Substitutions in a nanobody against a bacterial phosphohistidine phosphatase

Target, bacterial phosphohistidine phosphatase: MKKLIFIRHGRAEDQVAGISDFERSLTVKGKVISREMACRFKEKENKHGLLFITSPAFRALETAYIFAGEFGIKPEEIQIDSNLYFRADIKHLITILNKTDKEIETIALFGHNPSITELPDRLCRDGCEFLTKTSIVCISFPVSKWSELKTDSGKQEYFLKPVKKNEQDLYT

Starting nanobody, numbered sequentially along the chain: QVQLQESGGGLVQAGGSLRLSCAASGNPNDLYEMGWYRQAPGKEREFVAAILRKGSTKYADSVKGRFTISRDNAKNTVYLQMNSLKPEDTAVYYCASADGLYWGQGTQVTVSS

Predicted structure:
Amino acid sequence: MKKLIFIRHGRAEDQVAGISDFERSLTVKGKVISREMACRFKEKENKHGLLFITSPAFRALETAYIFAGEFGIKPEEIQIDSNLYFRADIKHLITILNKTDKEIETIALFGHNPSITELPDRLCRDGCEFLTKTSIVCISFPVSKWSELKTDSGKQEYFLKPVKKNEQDLYT
Amino acid sequence: QVQLQESGGGLVQAGGSLRLSCAASGNPNDLYEMGWYRQAPGKEREFVAAILRKGSTKYADSVKGRFTISRDNAKNTVYLQMNSLKPEDTAVYYCASADGLYWGQGTQVTVSS
């Protein structure tokens, strides 16, 4: 059994003059919520056979670092894939999977809408709902090799959204 | 190239209903997530509703419970059913792809009190 987990980056600062979209960092609130969600993620997952792959954009990378901290995963153990920042599609995802060691059982992908919502919806047999910032979806596949993974074949195992005590996301 | 064309706008009294349609042509298979946006005079364009190819939906808080987005993938068409219309819903409504690459020309909706 293989698992793909899709995680949308946390709340980021607005783009201002002199700062590119790529360089937008998490807000203080975004870091707090990301830590809360990382704790909930740890309740569902363990470090064994777990690989983190992230968009290089600052907000996604920072979210991945916060999640990795809960598992004692070092920054140098996190893979960076630029396609997760640009318009990632199924072909790009398959390329990632074909390069992944067979001993990896679970891949957590940190990225951006629309791709981070569209990919799990394509993969899951019954589709998935929209990912809000810092939301997490886990999809399982009844395969022994990453190369066997197909669209429309996954089962949603869980979907986690931020709790409302820090106000809802008003930007969507 | 993808082309989007809205229809179904018009003038309606408060409390009334309208149904907007957005027909996609060209190479529409690349259109996985589609949405409706609106822009009132002097205001920024705002999100209204979105739908994924497999039917999951998302709505702006201001329209939840009154508007329903749907799609017919065989016809490459996305719909917006607008019920219980208010004067505040007056705007040009645009159909667009989620990545912002494709936009329709817009259809005017005017809600009179």

The structures and binding effects described here are computed estimates, not experimental measurements.

Mutant 1. Glu33Leu + Lys54His weakened predicted binding relative to the parent, meaning the best design so far. In CDR1, Leu33 kept the packing on target Glu118 and Phe130 while removing a negative charge near Glu118. In CDR2, however, Lys54 had hydrogen-bonded to the target backbone at Asp121, Arg122 and Cys124 and formed a salt bridge with Asp152. The shorter His54 only rested against target Asp126 and Gly127, a loss that probably outweighed any charge relief.

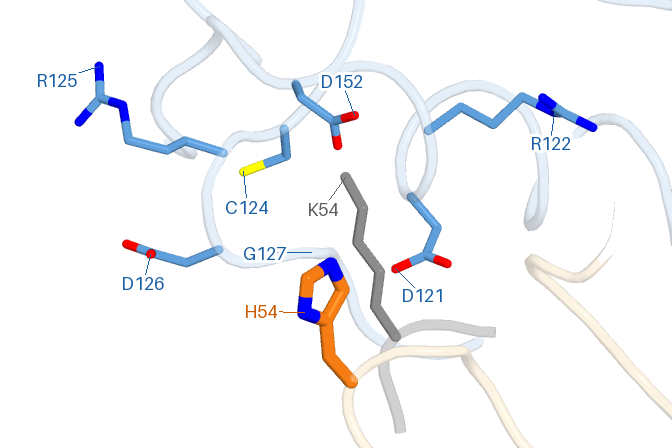
Lys54His near target Asp121, Cys124 and Asp152, with the old side chain gray, the new one orange and target residues blue. Throughout, dashed lines are the polar contacts of just the one model drawn; the discussion ignores those that don't recur across predictions.

Mutant 2. Ser56Arg, in CDR2, made predicted binding much weaker. Ser56 had lain against target Phe130 and hydrogen-bonded to the backbone of Cys128. The mutant could not be placed reliably on the target, perhaps because a long, charged side chain did not fit there.

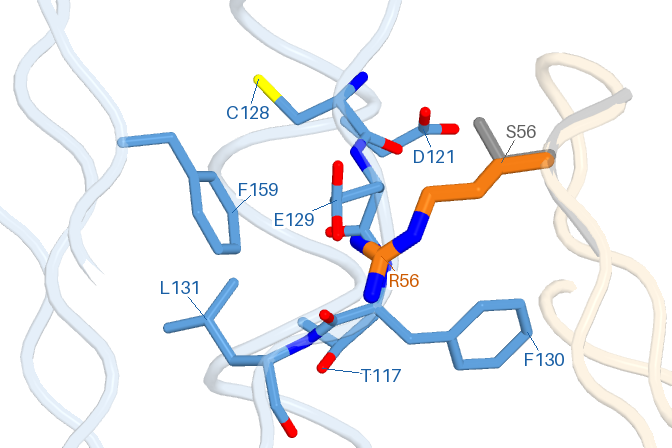
Ser56Arg laid onto the parent's pose, near target Cys128 and Phe130.

Mutant 3. Glu33Trp + Ser56Ala strengthened predicted binding, and this mutant became the parent. Trp33 removed the like-charge pairing with target Glu118 and extended its packing from Glu118 and Phe130 to Asn113, Pro114 and Thr117. Ala56 gave up the hydrogen bond to target Cys128 but stayed against Phe130. The broad indole ring was the likelier source of the gain, although neither substitution was tested alone.

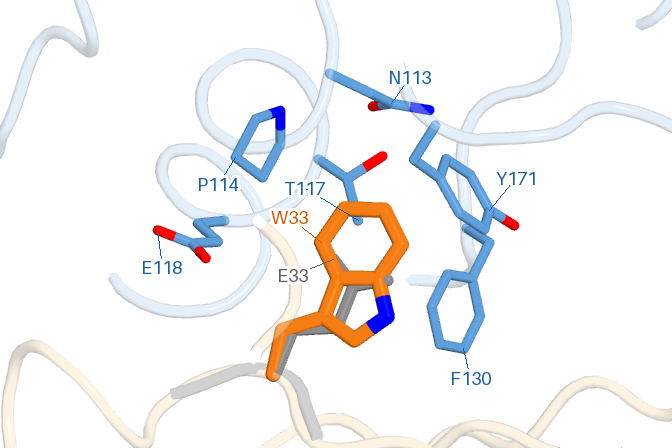
Glu33Trp beside target Asn113, Pro114, Thr117, Glu118 and Phe130.

Mutant 4. Leu52Ile left predicted binding essentially unchanged, so the parent was kept. Both isomers packed from CDR2 against target Thr117, Asp121 and Phe130, suggesting that an aliphatic side chain of this size sufficed. Nanobody Asn29 and Asp30 picked up polar contacts with target Arg87, without a net benefit.

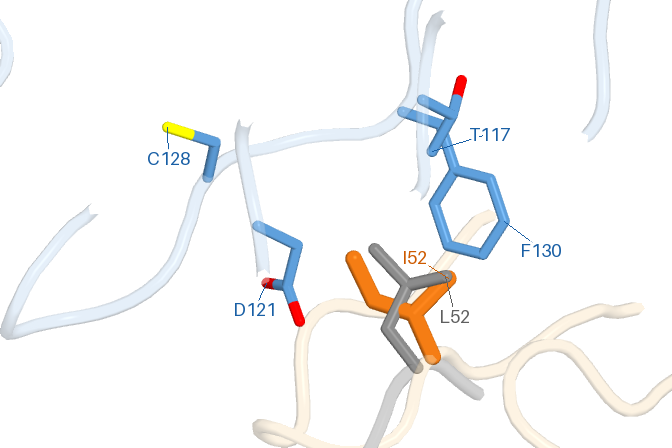
Leu52Ile beside target Thr117, Asp121 and Phe130.

Mutant 5. With Ala50Tyr, predicted binding was far weaker. The methyl group of Ala50, in CDR2, had sat against target Phe130, and the tyrosine mutant had no dependable binding mode. A ring here probably competed for the space that Phe130 occupied.

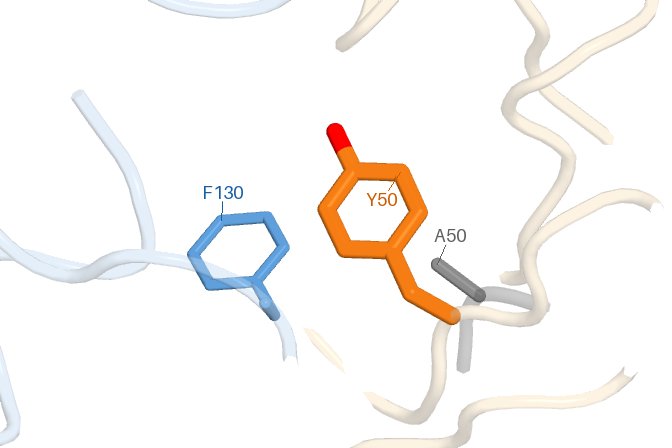
Ala50Tyr beside target Phe130.

Mutant 6. Ile51Leu + Leu52Pro greatly weakened predicted binding. Ile51 had only grazed target Phe130, whereas Leu52 had packed on Thr117, Asp121 and Phe130. No trustworthy complex emerged. Proline could have both shortened that reach and distorted CDR2, though the substitution at 51 may have contributed.

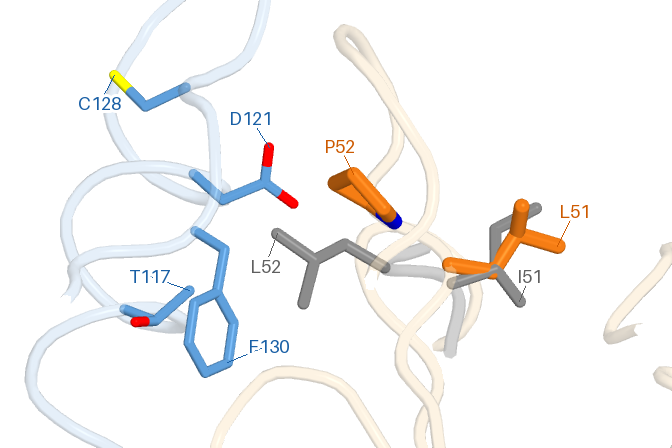
Ile51Leu + Leu52Pro near target Thr117, Asp121 and Phe130.

Mutant 7. Lys54Ala + Lys58Arg gave much weaker predicted binding. Arg58, in CDR2, packed on target Phe130 as lysine had, but Ala54 lost the three backbone hydrogen bonds and the salt bridge to target Asp152. New bonds from nanobody Asp30 to target Arg87 and from Tyr32 to target Arg122 did not compensate. Together with mutant 1, this suggested that position 54 needed lysine's length and charged tip.

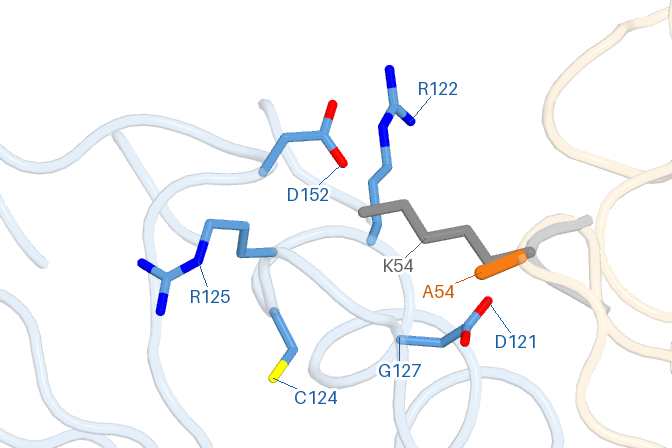
Lys54Ala near target Asp121, Arg122, Cys124 and Asp152.

Mutant 8. Predicted binding fell sharply with Leu52Phe. Leucine's packing on target Thr117, Asp121 and Phe130 gave way to an uncertain placement of the whole nanobody. Since isoleucine had been tolerated, the ring's bulk and rigidity were the probable obstacles.

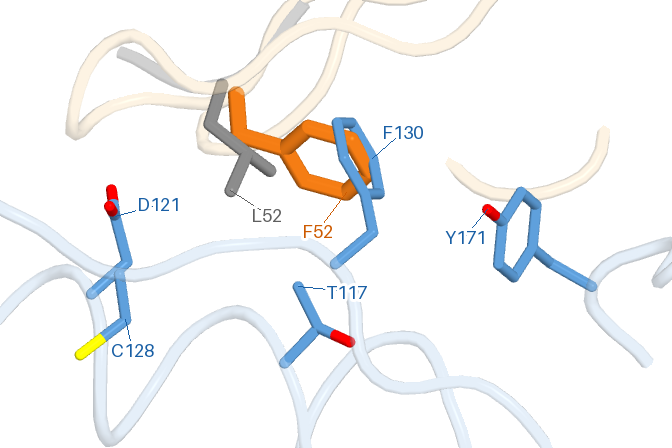
Leu52Phe laid onto the parent's pose, near target Thr117, Asp121 and Phe130.

Mutant 9. Asn29Gly + Ala50Leu left predicted binding far weaker. In CDR1, Gly29 lost asparagine's hydrogen bond to target Arg122. Leu50 still met target Phe130, but nanobody Leu52 lost contact with that ring, and Trp33 came away from target Asn113 and Thr117. Extra bulk at 50 may have wedged the surfaces apart, although the glycine could have shared the blame.

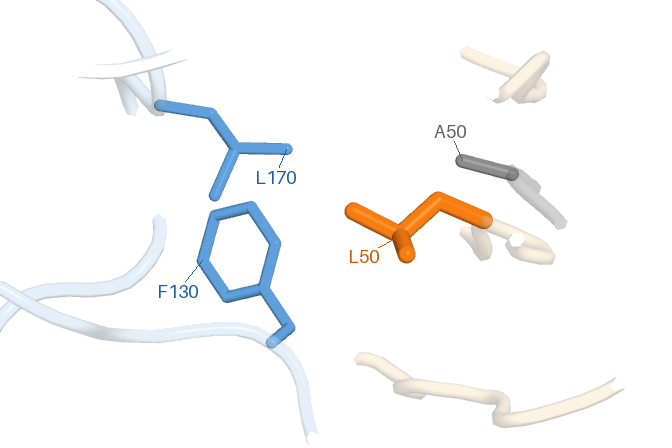
Ala50Leu near target Phe130 and Leu170.

Mutant 10. Asp99Gly, in CDR3, made predicted binding stronger and was carried forward. Asp99 had formed a salt bridge with target Arg87, whereas Gly99 merely brushed Pro114. Nanobody Asp30 took over the bridge, and Ala98 lost its packing on target Pro114. These contacts did not clearly explain the gain, as the Asp30 bridge had also appeared in mutants 4 and 7. Glycine may have let the loop settle with less strain.

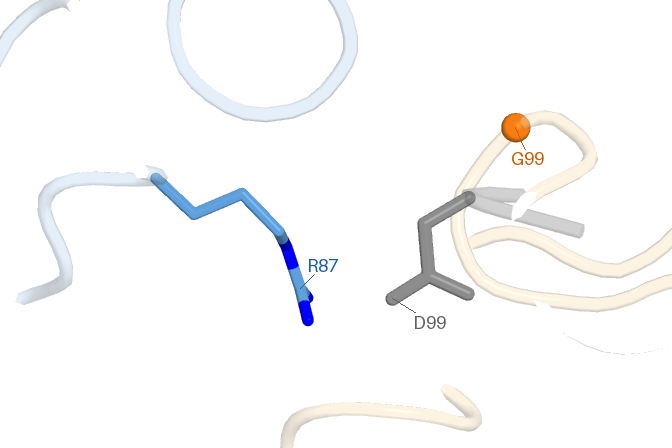
Asp99Gly beside target Arg87.

Mutant 11. Ala98Leu + Leu101Ser, both in CDR3, weakened predicted binding considerably. Leu98 packed on target Arg87 and Pro114, which alanine had scarcely reached, while Ser101 lost leucine's light contact with Arg87. Nanobody Trp33 also stopped packing on target Glu118. The larger residue at 98 may have disturbed Trp33, or the serine may have left the loop less well supported.

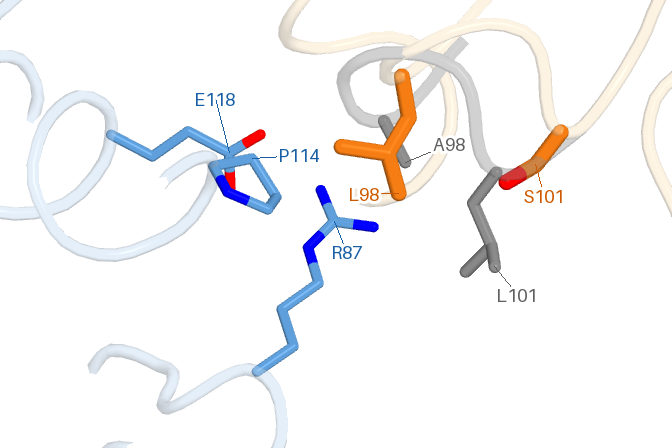
Ala98Leu + Leu101Ser near target Arg87, Pro114 and Glu118.

Mutant 12. Asp30His + Leu52Trp produced a large drop in predicted binding, and the mutant had no reliable position on the target. Histidine removed the CDR1 charge that had paired with target Arg87. Tryptophan put a larger ring where phenylalanine had already fared poorly, so crowding against target Thr117, Asp121 and Phe130 could have been enough.

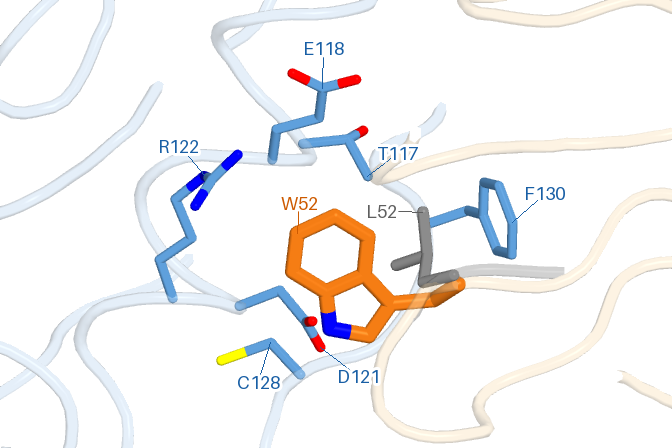
Leu52Trp laid onto the parent's pose, near target Thr117, Asp121 and Phe130.

Mutant 13. Predicted binding was much weaker with Tyr32Lys + Ala98Trp. Tyr32, in CDR1, had packed on target Glu118, Asp121 and Arg122 and hydrogen-bonded to Asp121; Lys32 retained only the Glu118 contact. Trp98 added packing on target Arg87 and Pro114 and a backbone hydrogen bond to Arg87, and nanobody Trp33 and Arg53 gained contacts too. Yet nanobody Asn29 and Asp30 lost their bonds to target Arg122 and Arg87, respectively. The additions apparently could not replace what CDR1 had given up.

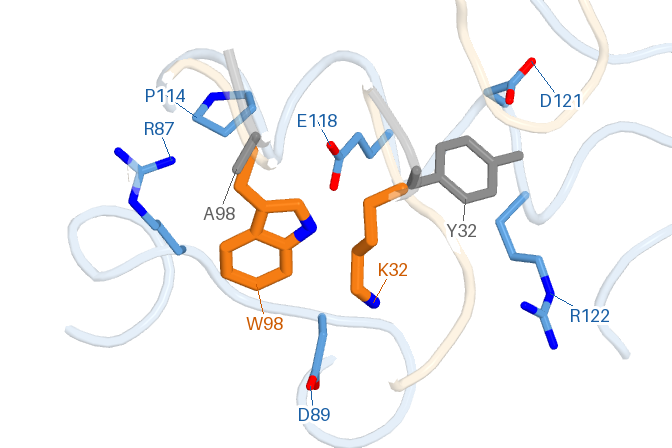
Tyr32Lys + Ala98Trp near target Arg87, Pro114, Glu118, Asp121 and Arg122.

Mutant 14. Asn29Arg + Tyr32Trp yielded stronger predicted binding and became the new parent. Arg29 gave up asparagine's hydrogen bond to target Arg122 but formed a salt bridge with Asp89. Despite their like charges, it also packed on target Arg87 and added a hydrogen bond to its backbone. Trp32 preserved tyrosine's packing on target Glu118 and Arg122 and the hydrogen bond to Asp121, while the backbone of nanobody Lys54 gained a bond to Asp121. The new salt bridge plausibly helped, but the two substitutions were not separated.

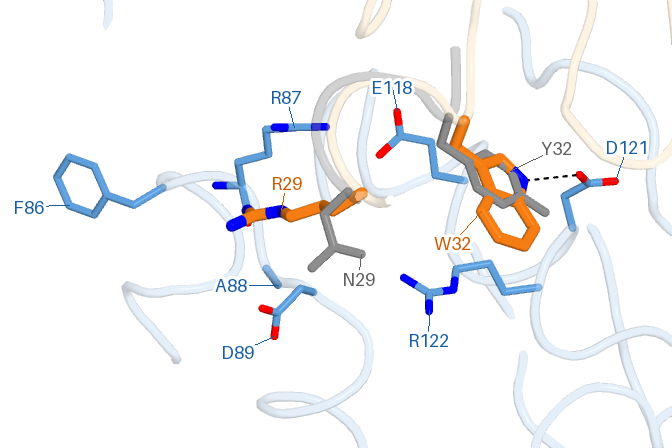
Asn29Arg + Tyr32Trp near target Arg87, Asp89, Glu118, Asp121 and Arg122.

Mutant 15. Trp32Asp + Trp33Ile weakened predicted binding. Asp32 made a salt bridge with target Arg122 but lost the ring's packing and its hydrogen bond to Asp121. Ile33 kept most of tryptophan's contacts, missing only target Asn113. Nanobody Lys54 lost two hydrogen bonds, and Arg53 came near the like-charged target Arg122. One ion pair seemed a poor trade for two aromatic rings.

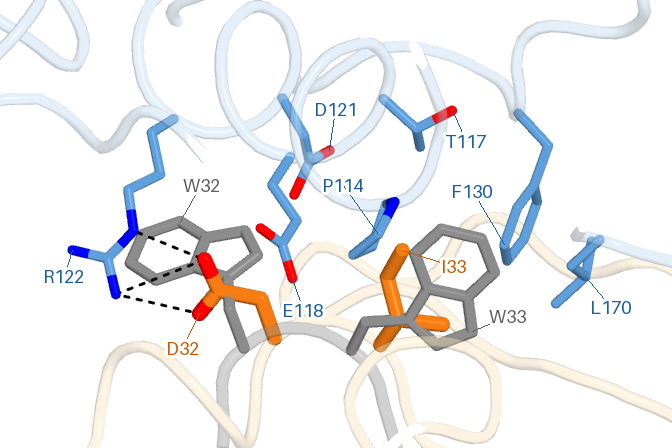
Trp32Asp + Trp33Ile near target Pro114, Glu118, Asp121, Arg122 and Phe130.

Mutant 16. Ile51Tyr made predicted binding far weaker, with no well-defined complex. Ile51's faint contact with target Phe130 did not explain so large an effect. This position usually faces into a nanobody's core, so tyrosine may have deformed CDR2 from within.

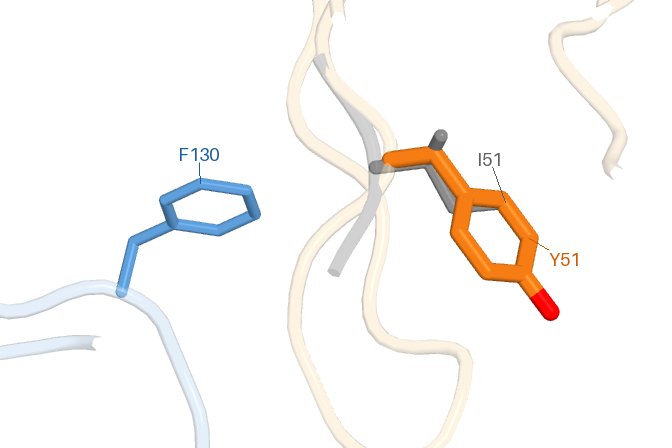
Ile51Tyr laid onto the parent's pose, near target Phe130.

Mutant 17. With Ile51Val + Leu52Phe, predicted binding weakened steeply and the nanobody's placement was uncertain. The result matched Leu52Phe alone, suggesting that a smaller neighbor at 51 made no room for a ring against target Thr117, Asp121 and Phe130.

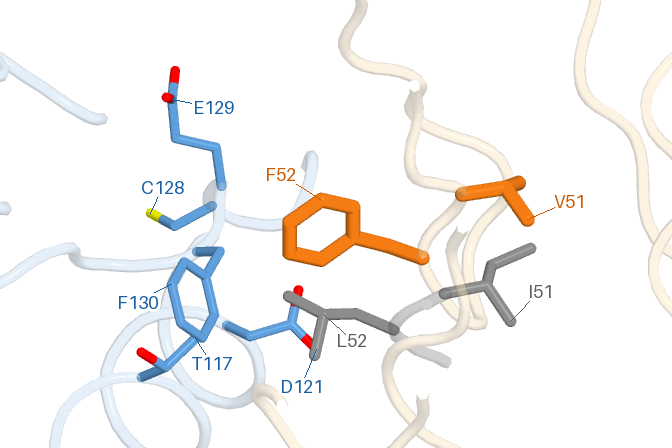
Ile51Val + Leu52Phe near target Thr117, Asp121 and Phe130.

Mutant 18. Leu52Thr + Arg53Lys gave far weaker predicted binding. Thr52 gained a hydrogen bond to target Asp121 and still packed on Asp121 and Phe130, but no longer reached Thr117. Nanobody Lys54 lost its backbone bond to target Asp121. Because CDR2 position 53 made only glancing contact with Asp121 as either residue, the smaller, more polar threonine was the likelier cause.

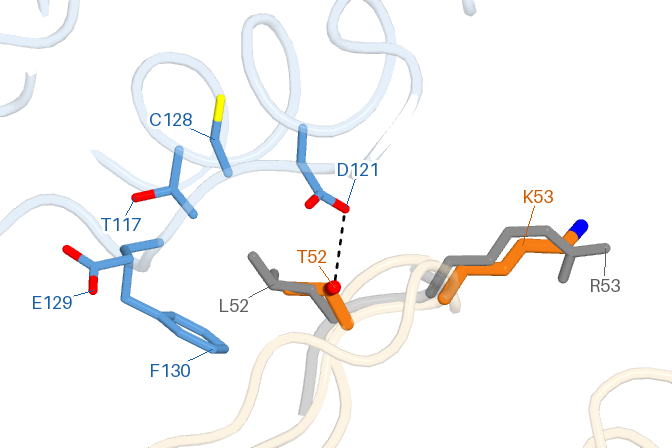
Leu52Thr + Arg53Lys near target Thr117, Asp121 and Phe130.

The best design was mutant 14, carrying Asn29Arg + Tyr32Trp + Glu33Trp + Ser56Ala + Asp99Gly. Its interface was modelled with confidence, and its predicted binding was far stronger than the starting nanobody's.

Final nanobody: QVQLQESGGGLVQAGGSLRLSCAASGNPRDLWWMGWYRQAPGKEREFVAAILRKGATKYADSVKGRFTISRDNAKNTVYLQMNSLKPEDTAVYYCASAGGLYWGQGTQVTVSS

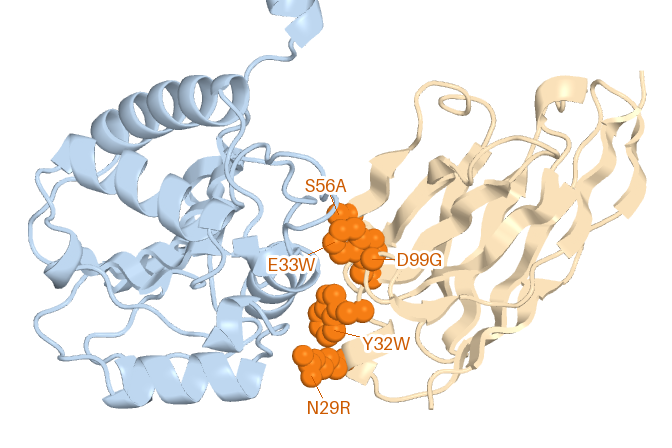
The final complex, with the target pale blue, the nanobody pale orange and side chains that differ from the start as orange spheres.

Against this target, the predictions favored large aromatic residues at nanobody positions 32 and 33, covering the helical surface from target Pro114 to Arg122, with a hydrogen bond from 32 to Asp121. They favored Lys54 for bonding to the target backbone and Asp152, Arg29 opposite target Asp89, and Asp30 opposite target Arg87. Glycine was preferred to aspartate at 99.

Around target Phe130, the predictions favored a close fit, with alanine at nanobody position 50, a small residue at 56, leucine or isoleucine at 52, and Ile51 and Lys58 retained. They argued against rings at 50, 51 or 52 and against arginine at 56. With less certainty, since these came only in pairs of substitutions, they also disfavored shortening Lys54, putting a charge at 32, placing proline or threonine at 52, and enlarging Ala98.